Designing a nanobody against a phosphohistidine phosphatase

The target is the 14 kDa phosphohistidine phosphatase from Prymnesiophyceae.

Target sequence: MSVSPSLFESARAVDIDVGVFKYVLINMSDNRTLRARKLVRGYNGCEFHADVLSLATTRLVDPNITLNCVGGGRINHDAEHKKIHIYGYSQGFGRADHASATELCREAFGADYTLTWSDEGY

Starting nanobody, numbered sequentially along the chain: QVQLVESGGGSVQAGGSLRLSCAASGNIYSILVMGWFRQAPGKEREGVAALPTSGGSTYYADSVKGRFTVSLDNAKNTVYLQMNSLKPEDTALYYCAAIAIIRDPVTGRLVVNNYWGQGTQVTVSA

The two are predicted to dock like this:
């Protein structure tokens, strides 16, 4: 196949590090088709949720895509034991829909992962 | 709320170099990403390079990797695009862009907004 898929189609639904870090839930809209999808992004070393968004946005540069942060929290990704726990909130962006983020992670990591979430914590 | 002013465009022969500048003013503390897009005649606008203001990895289009460098001078709130080894296919109108968070006055939540400069022409002759 010689034609690359659009960034809207090819972007990973979940792109997260291993460890404990802040995450954001992003609504990605395709300005041409008006379709939208949710993305989970979380990276080590980000002091604020806005830092996560800044890095995620830099990796999703496309003039036809609009990104909006629809909340945040924290992820504990224990890759050794195949566990993900999603919790907390963002002071600026609000609490993400952790159930939605968890479902995206379940789809990305598969059936051998143990996934949980909570609206508690920071 | 953010204004972007590009400068540094011009004409150069293939193999040459140019340095574009984009000065940001207004609510500059809300900017998360600054970068460069370009649009050649008859083509769609494409991303060239971008960097997060928080630090970390930069983005480069495959067509410019190794030739172009994006950098940020926080003291001047200015992003630069150093363009080396220029080719005729780099001829385009180059736009500075910024992605910022603003507080929505109706909902009180933080939302993302995009800002664009007017563009600066780069012409590379064979």
């Amino acid at each position: 196949m010689s034609v690359s898929p659009s960034l809207f189609e090819s972007a990973r639904a979940v792109d997260i590090d291993v460890g404990v870090f802040k995450y954001v839930l992003i609504n990605m809209s395709d300005n041409r088709t008006l379709r939208a999808r949710k993305l989970v992004r979380g990276y080590n070393g980000c002091e604020f949720h806005a830092d996560v968004l800044s890095l995620a946005t830099t990796r999703l540069v496309d003039p036809n895509i609009t990104l909006n942060c629809v909340g945040g929290g924290r992820i504990n990704h224990d890759a050794e034991h195949k566990k993900i726990h999603i919790y907390g909130y963002s002071q600026g962006f609000g609490r993400a829909d952790h159930a939605s983020a968890t479902e995206l992670c379940r789809e990305a990591f598969g059936a051998d992962y143990t996934l949980t979430w909570s609206d508690e914590g920071y | 709320q953010v204004q972007l002013v590009e400068s540094g465009g011009g004409s150069v022969q293939a193999g040459g170099s140019l340095r574009l500048s984009c000065a940001a003013s207004g609510n500059i503390y809300s900017i998360l990403v600054m970068g460069w897009f370009r649009q050649a005649p008859g083509k769609e606008r494409e991303g060239v390079a971008a960097l997060p203001t928080s630090g970390g990895s930069t983005y480069y289009a495959d067509s410019v990797k190794g030739r172009f460098t994006v950098s940020l001078d926080n003291a001047k709130n200015t992003v630069y695009l150093q363009m080396n080894s220029l080719k005729p296919e780099d001829t385009a109108l180059y736009y500075c862009a910024a992605i910022a968070i603003i507080r929505d006055p109706v909902t009180g939540r933080l939302v993302v907004n995009n800002y664009w400069g007017q563009g600066t022409q780069v012409t590379v002759s064979a």

All structures and outcomes here are computed rather than measured, and real binding may differ.

1. The binder's Val33 rests on target Ser54 and Thr57, its Pro52 on target Ser54, Leu55 and Thr58, and its own Ser54 on target Asp51. How does Val33Ile+Pro52Ile+Ser54Gly look for binding? Poor; predicted binding deteriorates sharply, and no reliable pose emerges. Losing proline while gaining glycine may loosen CDR2. The starting design remains the template, the best so far.

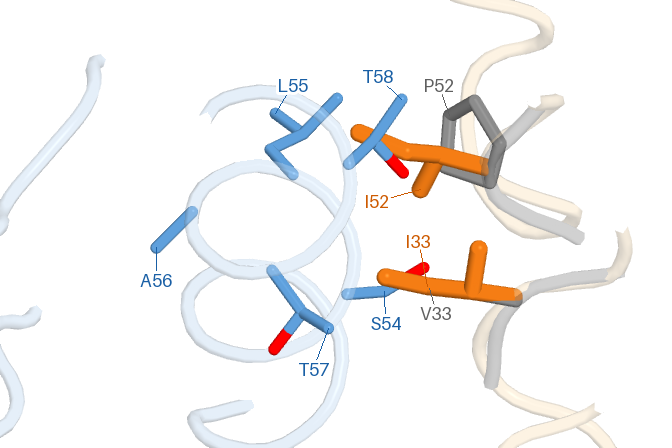
Pro52Ile and Val33Ile, overlaid on the earlier pose near target Ser54, Thr57 and Thr58, with old side chains gray, new ones orange and target residues blue. The close-ups each come from a single predicted structure, whose polar contacts are dashed; the text counts only contacts that most of the models share.

2. In CDR1, Ser30 has no lasting contact, while Val33 lies against target Ser54 and Thr57. Is Ser30Arg+Val33Tyr a gain or a loss, in your view? Seemingly a large gain in predicted binding. Arg30 forms a salt bridge with target Asp51, packs against target Ala50, and hydrogen-bonds to that alanine's backbone and to target Ser54. Tyr33 touches target Thr57 and hydrogen-bonds to the target's Asp62 backbone. The pose shifts, sacrificing a salt bridge between binder Glu44 and target Arg32, but the new polar contacts plausibly more than compensate. Both substitutions enter the template.

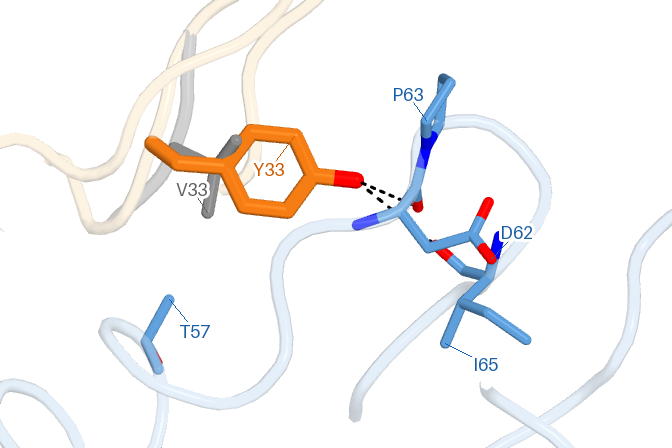
Val33Tyr near target Thr57 and Asp62, with the old binder overlaid on the new pose.

3. Arg30 grips target Ala50, Asp51 and Ser54. In CDR3, Leu110 lies on target Gly92 and Phe93, and Val112 on target Asn68. What would you expect from Arg30Leu+Leu110Phe+Val112Trp? Expect much weaker binding, with no dependable pose. Leucine cannot reproduce arginine's polar bonds, and the aromatic rings may crowd CDR3.

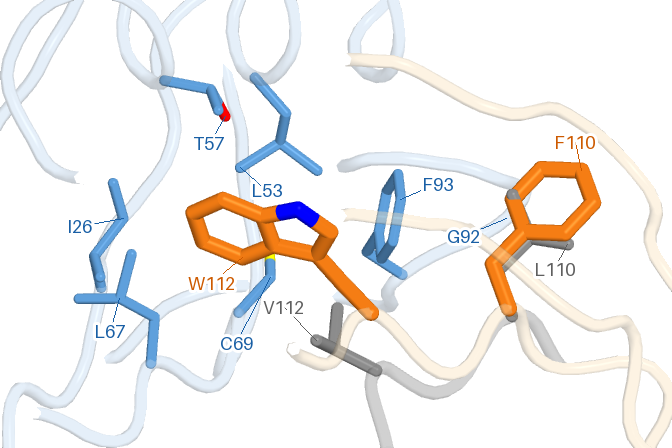
Val112Trp and Leu110Phe near target Leu67, Gly92 and Phe93.

4. Arg30 pairs with target Asp51, Tyr33 reaches target Thr57 and Asp62, and Pro52 now meets target Thr58 and Val61. Is Arg30His+Tyr33Asn+Pro52Ile a poorer binder than the template? Yes, far poorer by prediction, and it finds no settled position. Histidine and asparagine can hydrogen-bond, but may be too short to reach the same partners.

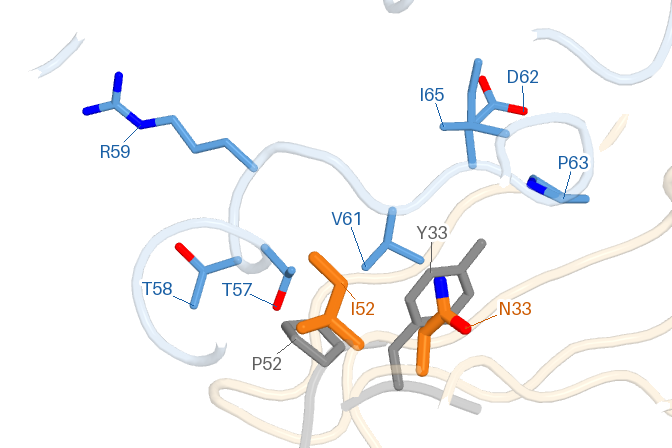
Tyr33Asn and Pro52Ile near target Thr57, Thr58, Val61 and Asp62.

5. Arg30 and Tyr33 bond to target Asp51 and the target's Asp62 backbone, respectively. How does Arg30Thr+Tyr33Ile look? Poor; modelled binding falls steeply, without a credible pose. Threonine lacks arginine's charge and reach, and isoleucine lacks tyrosine's hydroxyl, but this pair cannot tell us which loss matters.

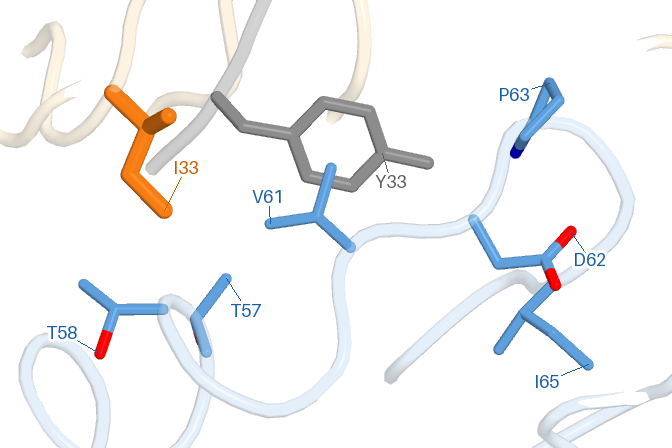
Tyr33Ile near target Thr57, Val61 and Asp62.

6. In CDR2, the binder's Ala50 grazes target Val61, and Tyr59 leans on target Pro63. Would you call Ala50Ser+Tyr59Phe a gain or a loss? Seemingly a heavy loss in computed binding. Both new residues keep the old contacts, yet Tyr33 loses its hold on target Thr57 and Asp62. The effect may be indirect, since the contacts at the substituted positions do not explain it.

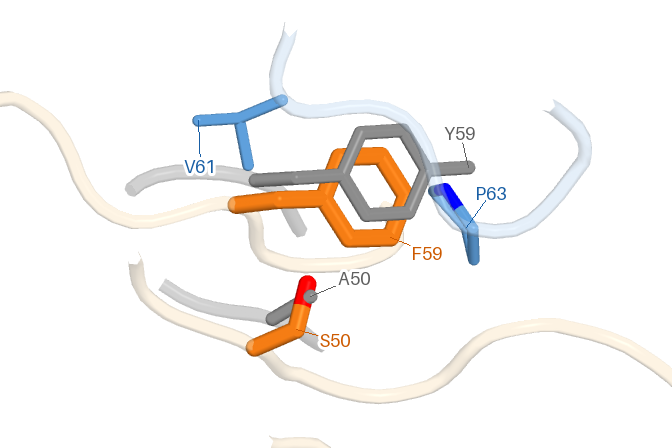
Tyr59Phe and Ala50Ser near target Val61 and Pro63.

7. Pro52 touches target Thr58 and Val61, while Arg109 and Leu110 cover the target loop from Gly92 to Gly94. What should Pro52Tyr+Arg109Leu+Leu110His do? Expect far weaker binding, probably, and no clear pose. Tyrosine may overfill proline's place, and polar histidine may suit target Phe93 less well than leucine does.

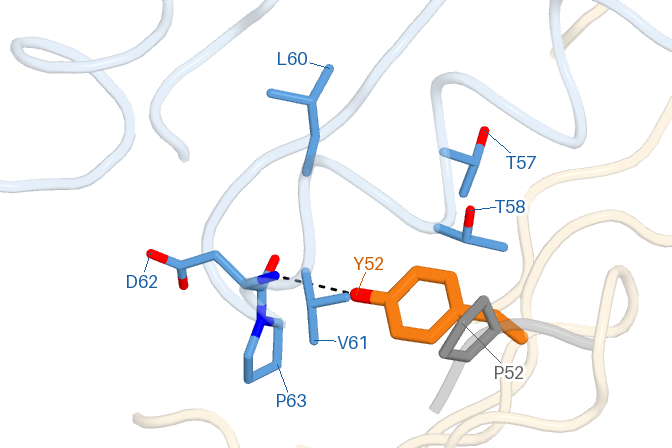
Pro52Tyr near target Thr58 and Val61.

8. Tyr33 contacts target Thr57 and Asp62, Ile99 brushes target Ile65 and Leu67, and Ile101 sits against target Leu53 and Phe93. Is Tyr33Ile+Ile99Thr+Ile101Met a poorer binder than the template? No, it is predicted to be a better one. Ile33 packs against target Thr57 and Val61, Met101 adds target Ala50 to the old contacts, and Thr99 has no steady partner. Flexible methionine and branched isoleucine plausibly fit these largely nonpolar patches, though neither is tested alone. Tyrosine's hydrogen bond appears dispensable, which casts suspicion on Arg30Thr in trial 5. All three substitutions join the template.

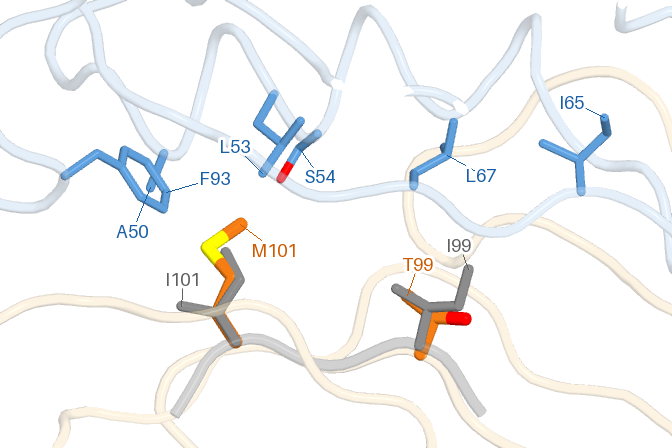
Ile101Met and Ile99Thr near target Ala50, Leu53, Leu67 and Phe93.

9. Arg30 bonds to target Asp51, Leu32 nestles against target Leu53 and Ser54, and the binder's Ser54 skims target Ser54 and Thr58. How does Arg30Phe+Leu32His+Ser54Tyr look? Poor; predicted binding drops greatly, and the placement becomes uncertain. The salt bridge is no longer possible, and three rings may fit badly against the target helix.

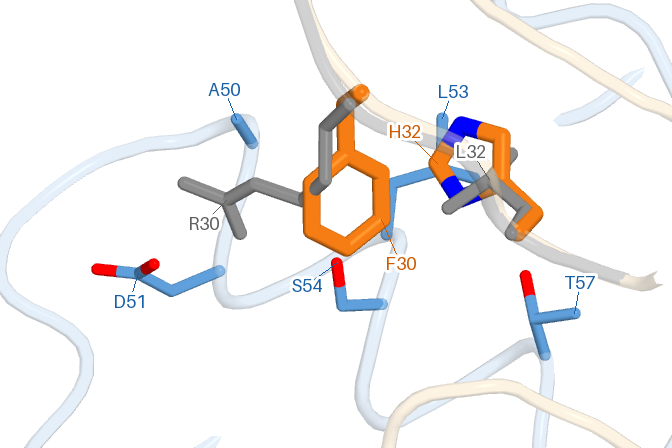
Leu32His and Arg30Phe, overlaid on the earlier pose near target Asp51, Leu53 and Ser54.

10. Leu32 meets target Leu53 and Ser54, and Pro52 meets target Thr58 and Val61. Is Leu32Phe+Pro52Arg a gain or a loss, would you say? Seemingly a large predicted loss, with no convincing pose. Both replacements are bulkier, which suggests limited room along the helix.

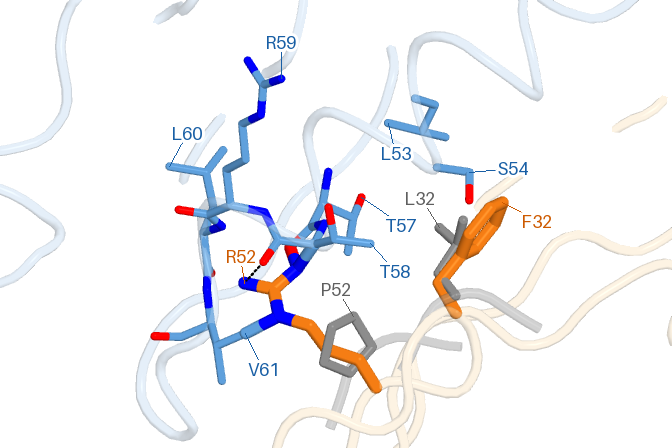
Pro52Arg and Leu32Phe near target Leu53, Ser54, Thr58 and Val61.

11. Tyr29 only grazes target Ala50, Ile33 rests on target Thr57 and Val61, and Arg109 touches target Gly94. What would you expect of Tyr29Pro+Ile33Leu+Arg109Asn? Expect much weaker binding, with the pose unresolved. Proline could distort the backbone beside Arg30, though the other substitutions may contribute.

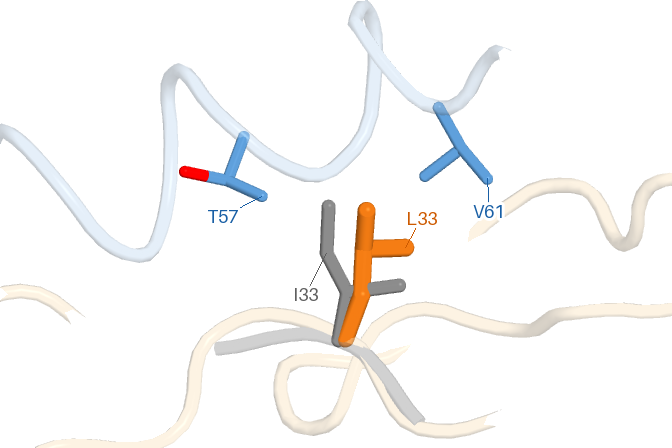
Ile33Leu, overlaid on the earlier pose near target Thr57 and Val61.

12. Ile33 spans target Thr57 and Val61, while the binder's Ser54 lightly touches target Ser54 and Thr58. Is Ile33Val+Ser54Thr a poorer binder than the template? Yes, a much poorer one in the model. Thr54 gains a hydrogen bond to target Asp51, but the pose shifts. Val33 lies on target Ser54 and Thr57, missing Val61, and Arg30 loses its hydrogen bonds to target Ala50 and Ser54. The new bond apparently cannot repay those losses.

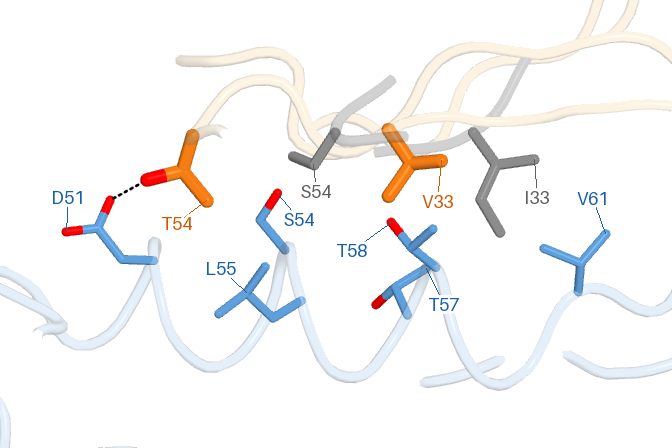
Ile33Val and Ser54Thr near target Asp51, Ser54, Thr57 and Val61.

13. Ile33 reaches target Thr57 and Val61, and Met101 bridges target Ala50, Leu53 and Phe93. How does Ile33Val+Met101Leu look? Poor; computed binding deteriorates greatly. Leu101 keeps only target Phe93, Val33 again misses target Val61, and the shifted pose costs Arg30 the same hydrogen bonds. With Ile33Val common to this trial and the previous one, valine may be too short to hold the template's arrangement.

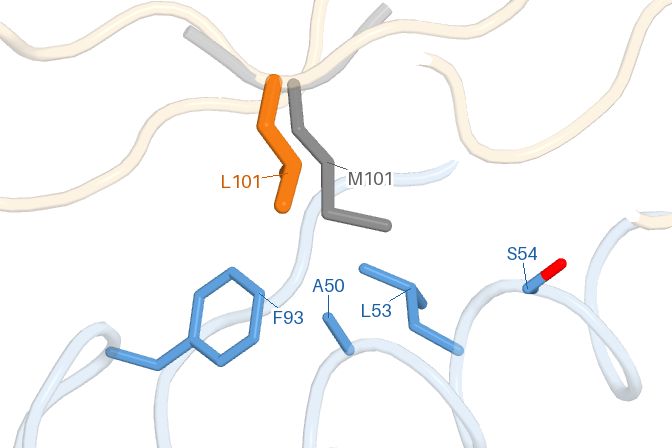
Met101Leu near target Ala50, Leu53 and Phe93.

14. The binder's Ser57 brushes target Thr58 and Val61. Leu110 packs against target Gly92 and Phe93 and shares a backbone hydrogen bond with that glycine. Is Ser57Val+Leu110Asp a gain or a loss? Seemingly a severe loss of predicted binding. Neither new residue keeps a steady contact, and as the pose moves, Arg30 loses hydrogen bonds and Ile33 leaves target Val61. A carboxylate probably makes a poor neighbour for the target's phenylalanine ring.

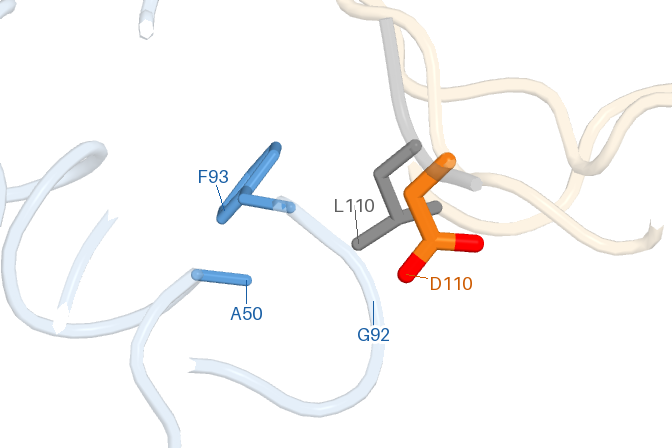
Leu110Asp near target Gly92 and Phe93.

15. Arg109 rests on target Gly94, and Leu110 on target Gly92 and Phe93. What would you expect from Arg109Tyr+Leu110Glu? Expect far weaker binding, likely, with no trustworthy pose. Again an acid replaces leucine at a nonpolar contact, although losing the arginine may also matter.

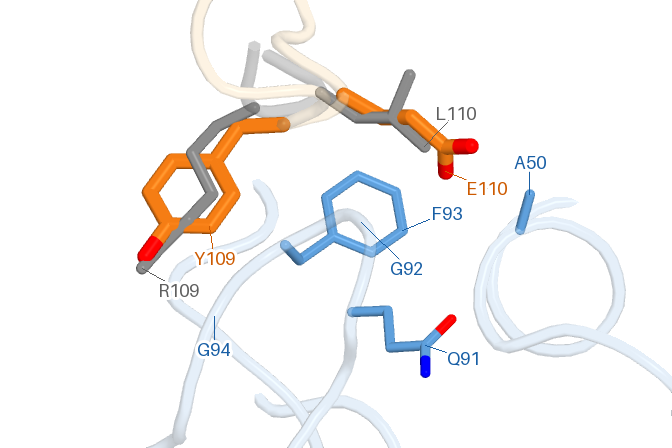
Arg109Tyr and Leu110Glu, overlaid on the earlier pose near target Gly92, Phe93 and Gly94.

16. Tyr29 and Gly56 make glancing contact with target Ala50 and Thr58, respectively, while Arg30 pairs with target Asp51. Is Tyr29Lys+Arg30Asp+Gly56Asp a poorer binder than the template? Yes, far poorer as modelled, and no firm pose appears. Asp30 would probably repel target Asp51, and the neighbouring lysine does not rescue the design.

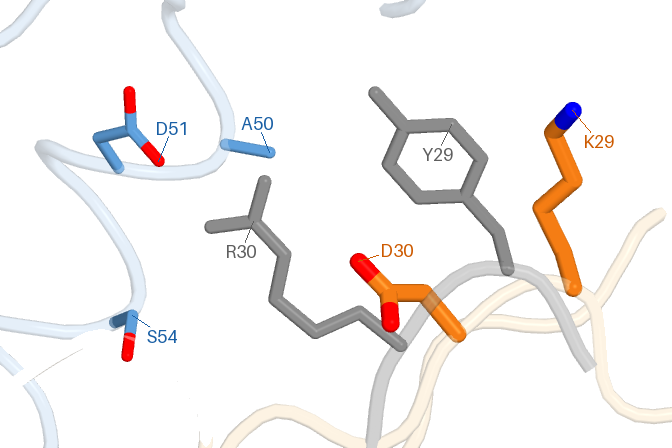
Arg30Asp and Tyr29Lys near target Ala50, Asp51 and Ser54.

17. Leu32 lies against target Leu53 and Ser54, the binder's Ser54 skims the same helix, and Leu110 bonds to the target's Gly92 backbone. How does Leu32Phe+Ser54Gly+Leu110Pro look? Poor; predicted binding deteriorates sharply, leaving no reliable pose. Proline has no backbone NH to donate and may disrupt the pairing with target Gly92, while phenylalanine may crowd the helix.

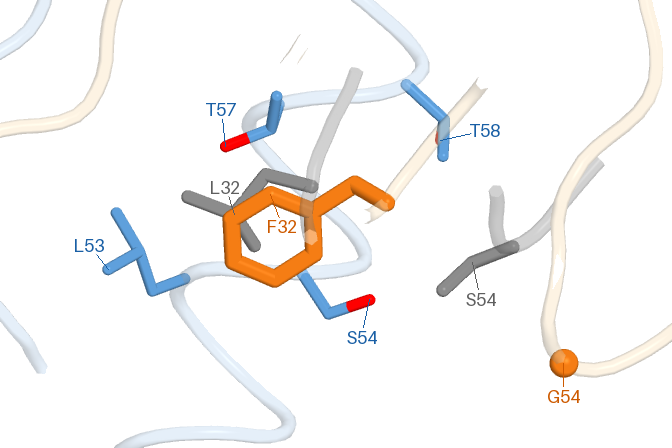
Leu32Phe and Ser54Gly near target Leu53, Ser54 and Thr58.

The best design overall comes from trial 8. It carries Ser30Arg, Val33Ile, Ile99Thr and Ile101Met, has a confidently modelled interface, and is predicted to bind far better than the start.

Final sequence: QVQLVESGGGSVQAGGSLRLSCAASGNIYRILIMGWFRQAPGKEREGVAALPTSGGSTYYADSVKGRFTVSLDNAKNTVYLQMNSLKPEDTALYYCAATAMIRDPVTGRLVVNNYWGQGTQVTVSA

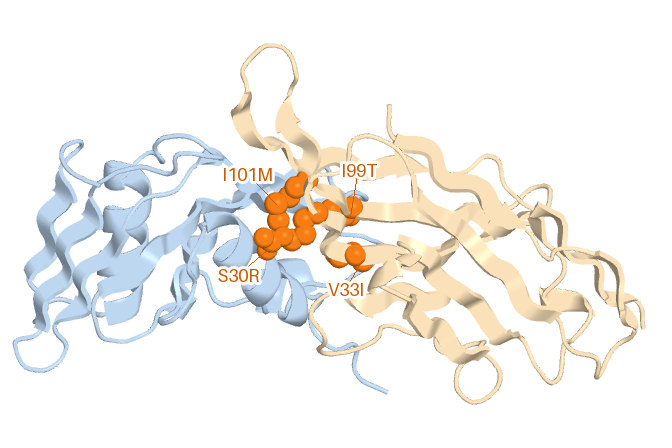
The whole final complex, with the target pale blue, the binder pale orange and side chains that differ from the start as orange spheres.

So what does this target want? The predictions favor a long, positive side chain at binder position 30, where arginine engages target Ala50, Asp51 and Ser54. Along the helix and the following loop, they favor moderately sized nonpolar residues: Leu32 against target Leu53, Ile33 across target Thr57 and Val61, and Pro52 against target Thr58 and Val61. The binder's aromatic Phe37 and Tyr59 cover target Pro63. In CDR3, they favor flexible Met101 between the helix and target Phe93, with Arg109 and Leu110 holding the target's Gly92 to Gly94 loop.

They disfavor replacing Arg30 or Pro52, putting rings at position 32, shortening Ile33 to valine, and placing acids, rings or proline at position 110. Because every trial combines substitutions, these preferences remain inferences about each individual position.